# Fitting a nanobody to a KTSC domain

How can a single loop pair with an exposed strand of backbone while also suiting the greasy and charged side chains around it? That is the problem posed by this site on a bacterial KTSC domain-containing protein.

Target sequence: MSEHQQSTEEIKKVDHYLDSGFKIKYVYENLSGMFVEFARQEEVVLLQILTADARKYFSAKLQEQTLLQ

Starting nanobody: EVQLVESGGGLVQPGGSLRLSCAASRFDLKDYLAYWVRQAPGKGLEWVSEISQDGSTKKYPDSVKGRFTISRDNAKNTLYLQMNSLRPEDTAVYYCAALKLLSDSSGREYLLYRGQGTLVTVSS

The predicted pose of the binder on its target:
């Protein structure tokens, strides 16, 4: 899978959770990548983001969430 | 209601030891990858240990490697963290968590359960 294809899929997953009413709760990194916790009521989903483009996209979405709160 | 409940935190002097426990209820922990994360005052979450479903693979960051040991007892539905040679920088609220891979994902999306945490304070 190319990095472009991988970043597109990661971006789609970020959008999927945000469009489904999830909020970004926690972000942390380790050697395996950036990890994002999305929460909706009692449901929490952890997404691993690996590509630079998707990390940049996610950071913009996090800023949007923070400014609207 | 699915629950994870941490216990065993407390006040300990530098160089001391503590054993944390995490009891799972209303789901079988054996089917989940499990880990401990911690949150020091004013800091974000930091991963401190991970263990595979059957206990065969254990992982640690360099900050705790050699000092912390994760284990699980699937028959008792319980996760453990043995913490030795504790330092003041280990002071944090410690959370256990269980992860289940979502079946229609590319292997990077997980359903997560996390407990309420147990406080560990390492201080003279």

All structures and binding effects here are computed by a model, not measured. Residues are numbered sequentially along each chain, not by an antibody scheme.

At the start, the binder's CDR3 loop forms backbone hydrogen bonds with target strand residues Val44, Leu46 and Gln48, and reaches Lys13 and Tyr17 on a helix. The binder's Tyr35, Leu45, Trp47 and Arg114 meet a patch formed by target Tyr26, Tyr28, Asn30 and Glu37.

## CDR3 along the target strand

What does the CDR3 mutation L112F do? It is predicted to weaken binding greatly. Leu112 rests against target Glu37, Val44 and Leu46 and pairs with the backbone of Val44. With phenylalanine, the model cannot place the binder reliably, perhaps because the ring is too bulky.

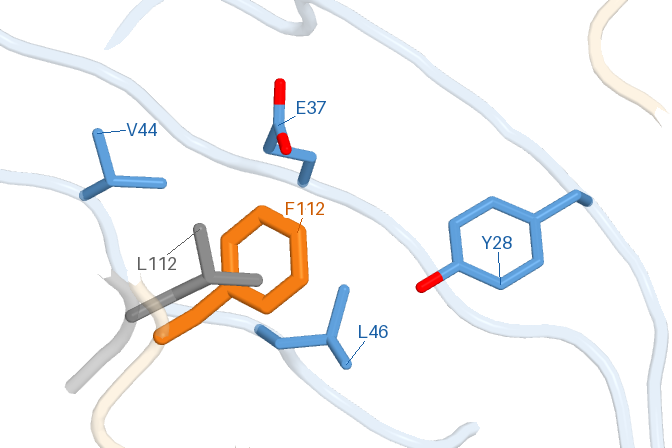
L112F beside target Tyr28, Glu37, Val44 and Leu46, with the old side chain gray, the new one orange and the target blue. Each close-up shows one of several predicted models, with close polar atoms joined by dashes; the description keeps to bonds found in a majority of the models.

How does Y110N fare, two positions away? By the model, this variant is far less likely to bind. Tyr110 pairs with the backbone of target Leu46 and lies against it, whereas asparagine yields no dependable arrangement. A small polar amide probably covers leucine poorly.

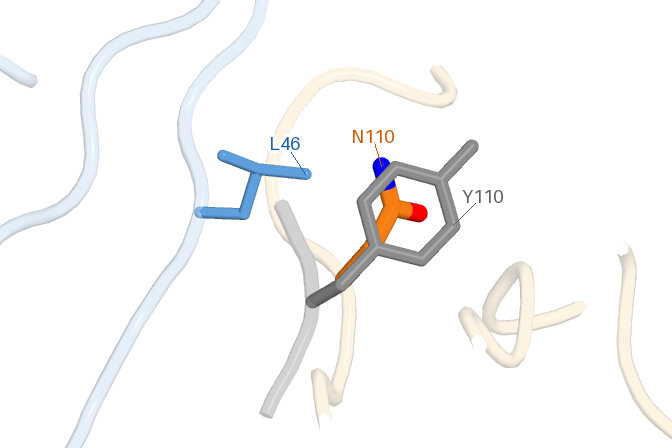
Y110N next to target Leu46.

What about R108G, which removes a CDR3 side chain? Binding is predicted to strengthen, and this becomes the best design so far. Arg108 forms a salt bridge with target Glu10 and leans on Gln48 and Leu50. Glycine gives these up, but keeps the backbone pairing with Gln48 and adds a hydrogen bond to it.

Nearby, binder Ser106 now reaches target Gln6 and Glu10 and bonds to Lys13 through its backbone, while binder Glu109 loses its salt bridge to Lys13. Glycine's flexibility may let the loop settle more comfortably.

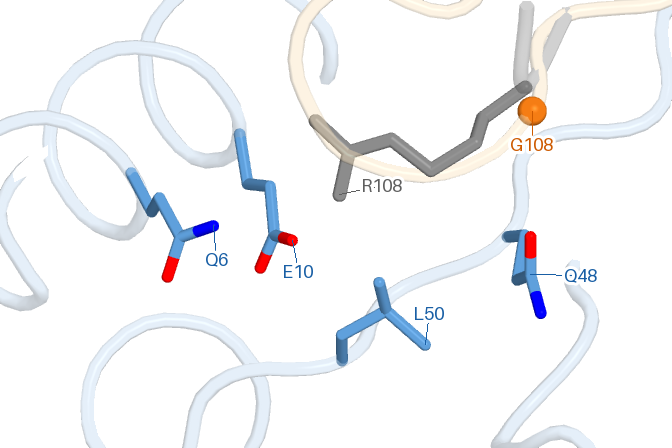
R108G among target Gln6, Glu10, Gln48 and Leu50.

## The margins of CDR3

With Gly108 in place, what do L101P and L111Y do together? Predicted binding stays about the same, and neither is kept. Position 101 has no lasting target contact as either residue. Tyr111 settles against target Glu43, which leucine only grazes, and the loop's contacts shift toward target Lys13 without evident benefit.

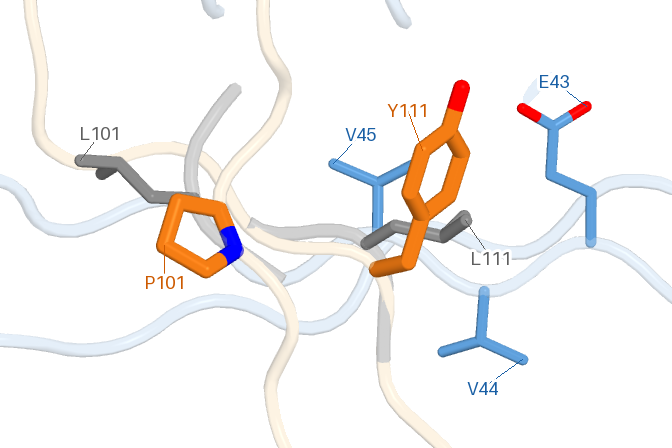
L111Y and L101P, with target Glu43, Val44 and Val45.

Does L111I alone make a difference? The model finds it about as likely to bind, so leucine stays. Isoleucine only brushes target Val44, suggesting that this side chain contributes little despite lying between strand-pairing residues.

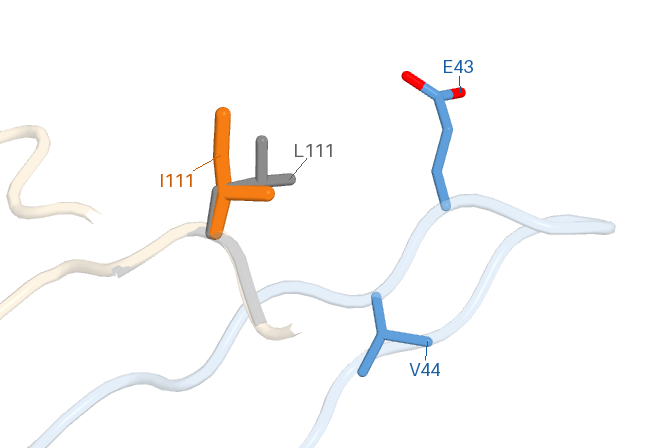
L111I near target Glu43 and Val44.

What of the same swap earlier in the loop, L102I? It leaves predicted binding essentially unchanged and is dropped. Both of these similar hydrophobic side chains merely skim target Tyr17.

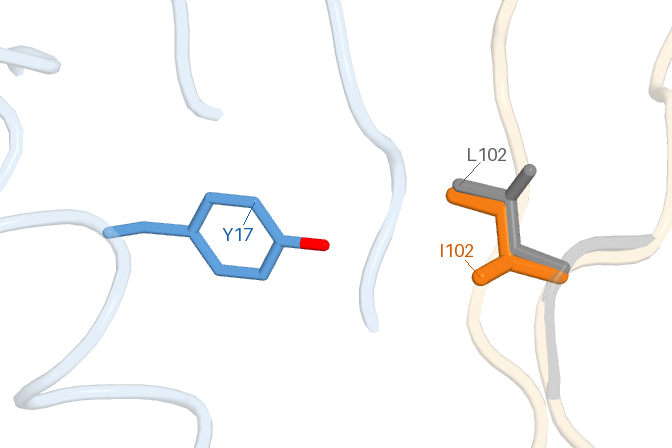
L102I beside target Tyr17.

## CDR3 between helix and strand

What happens when S106G removes a hydroxyl group? The prediction holds level, and serine remains. Ser106 contacts target Gln6, Glu9, Glu10 and Lys13, while glycine makes only glancing contact. The backbones of binder Ser105 and Gly107 pick up hydrogen bonds to Lys13, and Gly107 also to Glu10, which may compensate.

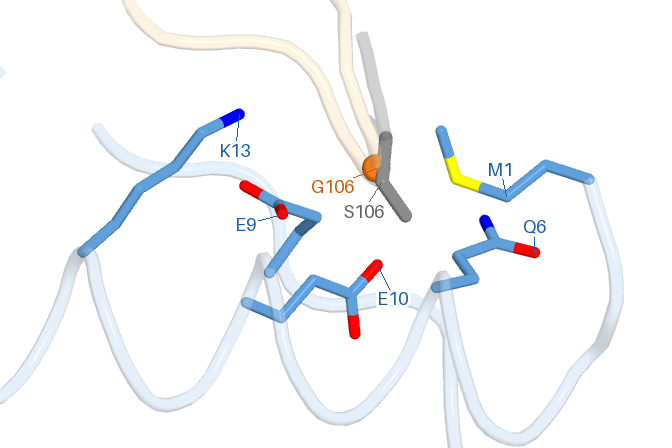
S106G with target Met1, Gln6, Glu9, Glu10 and Lys13.

How does a round combining G107H and Y110F turn out? The pair is predicted to weaken binding and is discarded. Phe110 retains tyrosine's contacts with target Leu46, and His107 adds a backbone hydrogen bond to target Lys13. Binder Glu109 regains its salt bridge as Ser106 loses its contacts. These exchanges do not clearly explain the decline, and neither mutation can be blamed alone.

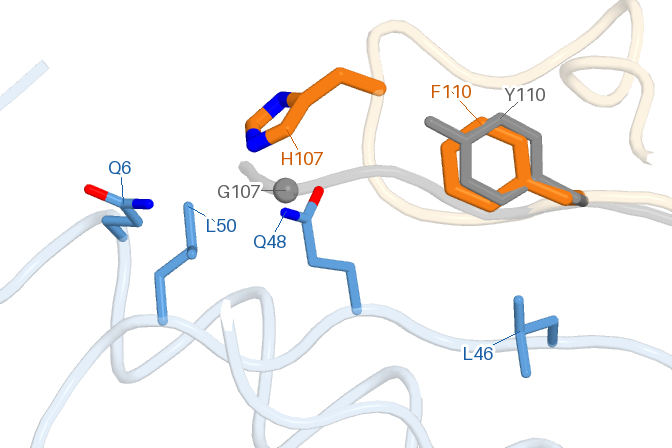
Y110F and G107H, with target Gln6, Leu46, Gln48 and Leu50.

What if E109V replaces a charge with a hydrophobic group? The design becomes less likely to bind, by the model, so glutamate stays. Valine touches target Lys13, Tyr17 and Leu47 but cannot make glutamate's hydrogen bond to Tyr17. Binder Leu112 also loses contact with target Leu46. Either loss could contribute.

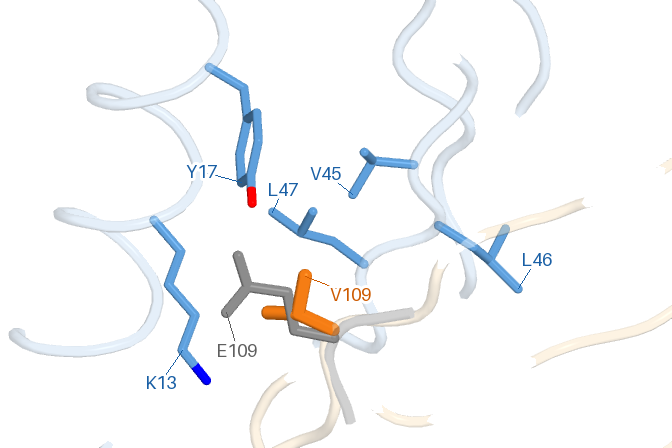
E109V among target Lys13, Tyr17, Val45, Leu46 and Leu47.

How does the loop respond to Y110S? Predicted binding weakens sharply. No trustworthy complex emerges, which suggests that a hydroxyl group cannot substitute for the ring lying on target Leu46.

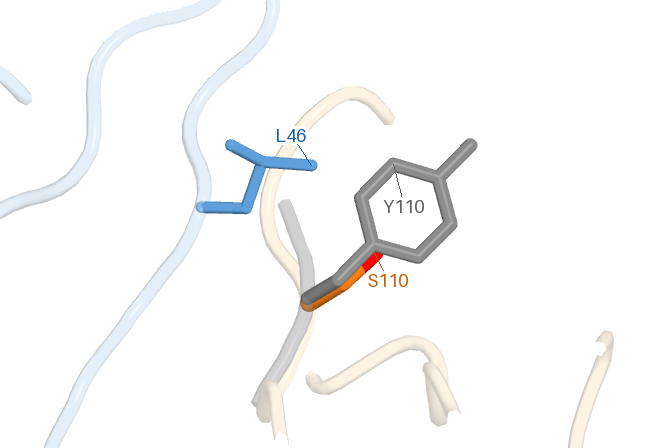
Y110S beside target Leu46.

What comes of pairing L102F with G108N? The model rates this design far less likely to bind, and both are set aside. Phe102 meets target Val45, while Asn108 keeps the backbone pairing with target Gln48 and adds a hydrogen bond to Lys13. Binder Ser106 loses its contacts and Glu109 regains its salt bridge.

The contacts do not account for so large a drop. Losing glycine's flexibility or adding a bulky ring could strain the loop, but this round cannot separate the two.

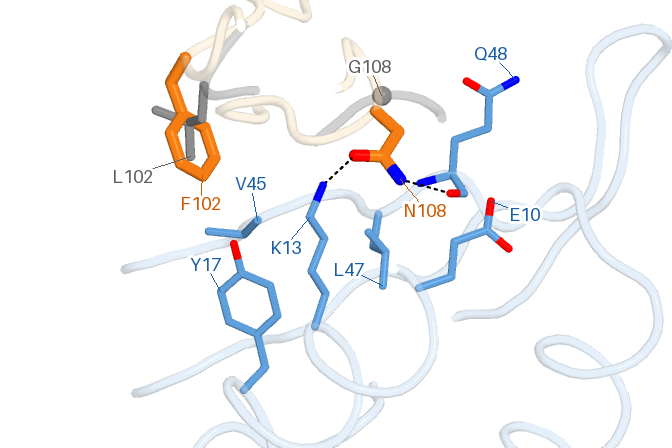
G108N and L102F, with target Glu10, Lys13, Tyr17, Val45, Leu47 and Gln48.

Does a larger side chain, S105I, change matters? It has no appreciable effect on predicted binding and is not retained. Where serine makes only faint contact, isoleucine rests on target Met1 and bonds through its backbone to Lys13. Chain ends are often mobile, so touching Met1 may be worth little.

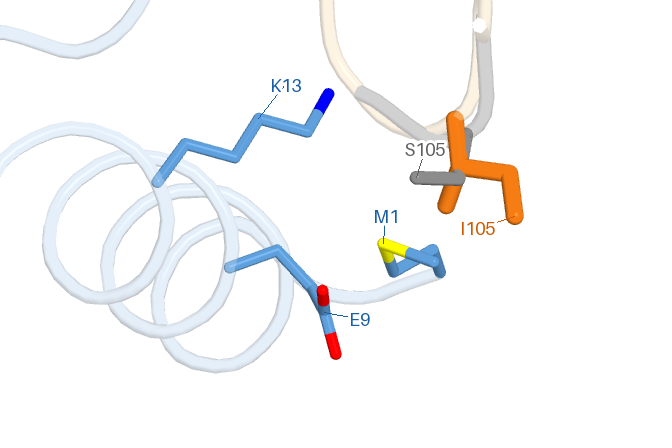
S105I near target Met1, Glu9 and Lys13.

And Y110V, which puts a branched hydrocarbon in place of the ring? It is predicted to weaken binding severely, so tyrosine stays. The model finds no convincing way to seat this binder. Hydrophobicity alone seems insufficient, and covering target Leu46 may take a broad ring.

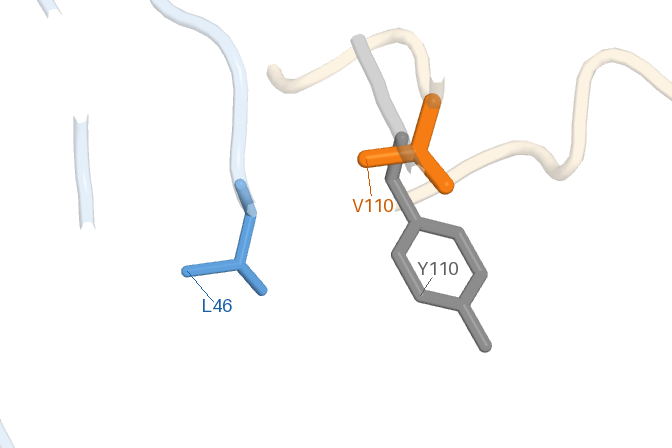
Y110V laid onto the earlier design's pose, beside target Leu46.

## The base and tip of CDR3, and neighboring CDR2

What do L99A and G107P do in combination? They are predicted to strengthen binding, and both join R108G in the best design so far. Ala99 gives up leucine's contact with target Leu46, while Pro107 gains a backbone hydrogen bond to target Lys13. Binder Glu109 recovers its salt bridge to Lys13, binder Arg114 meets target Tyr26, and Ser106 loses its contacts.

Similar changes accompany G107H with Y110F, so contacts alone do not explain the gain. Proline may stiffen a useful turn, or alanine may relieve crowding, but neither is tested alone.

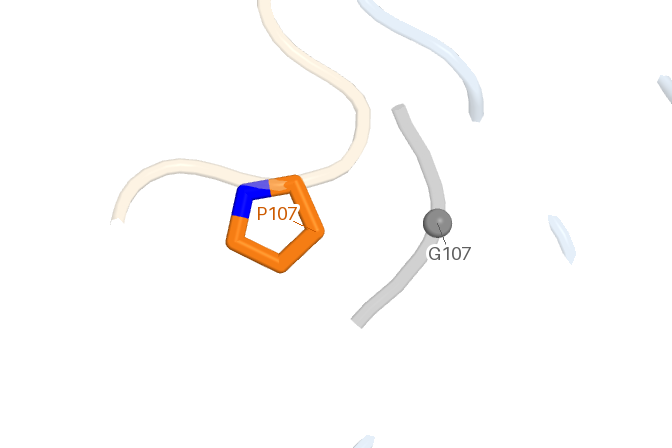
G107P with the old binder laid onto the new pose and no target residue close enough to draw.

What follows when L112D introduces an acid? This variant is much less likely to bind, by the model, and is rejected. Aspartate keeps the backbone pairing with target Val44 and still touches Leu46, but brings a negative charge close to target Glu37. Repulsion is a plausible cause, and binder Val37 and Leu45 also lose contact with target Tyr28.

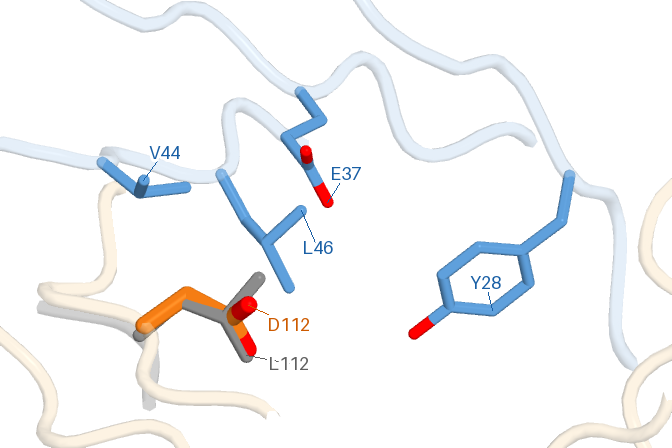
L112D among target Tyr28, Glu37, Val44 and Leu46.

How do K58T in CDR2 and L101P in CDR3 fare together? Predicted binding hardly moves, and neither is carried forward. Neither position holds a consistent target contact before or after mutation.

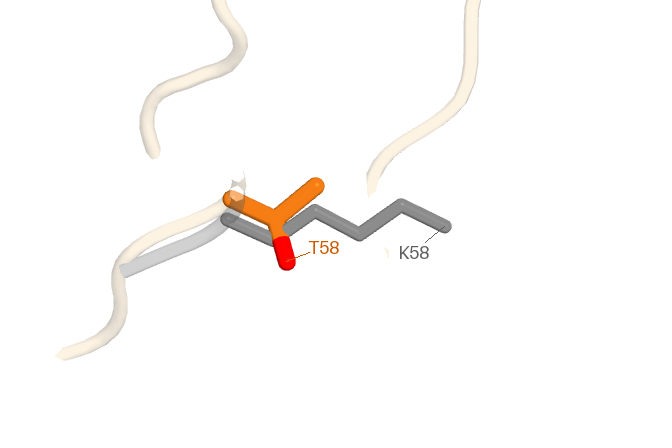
K58T, with no target residue near enough to be shown.

## What this target wants

The best design overall carries L99A, G107P and R108G. By the model, it is far more likely to bind than the starting nanobody, although confidence in its predicted interface is moderate.

Final sequence: EVQLVESGGGLVQPGGSLRLSCAASRFDLKDYLAYWVRQAPGKGLEWVSEISQDGSTKKYPDSVKGRFTISRDNAKNTLYLQMNSLRPEDTAVYYCAAAKLLSDSSPGEYLLYRGQGTLVTVSS

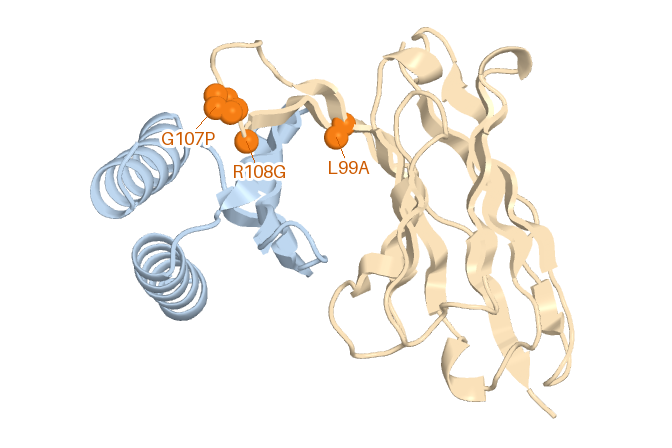
The final complex, with the target pale blue, the binder pale orange and side chains that differ from the start as orange spheres.

The predictions favor a CDR3 whose positions 108, 110 and 112 pair with the backbone of target Gln48, Leu46 and Val44. They prefer glycine at 108, tyrosine at 110 to cover Leu46, and a medium-sized hydrophobic leucine at 112. Glutamate at 109 suits target Lys13 and Tyr17, and Pro107 and Ala99 are favored as a pair.

Alongside the loop, binder Tyr35, Val37, Leu45 and Trp47 cover the target patch around Tyr28, and Arg114 forms a salt bridge with target Glu37, though no round tests these positions.

The predictions argue against small residues at binder position 110, phenylalanine or a negative charge at 112, and valine at 109. The changes tried at 58, 101, 105, 106 and 111 make little difference, so extra contacts at the margins appear to matter less than preserving the paired strand and its side chains.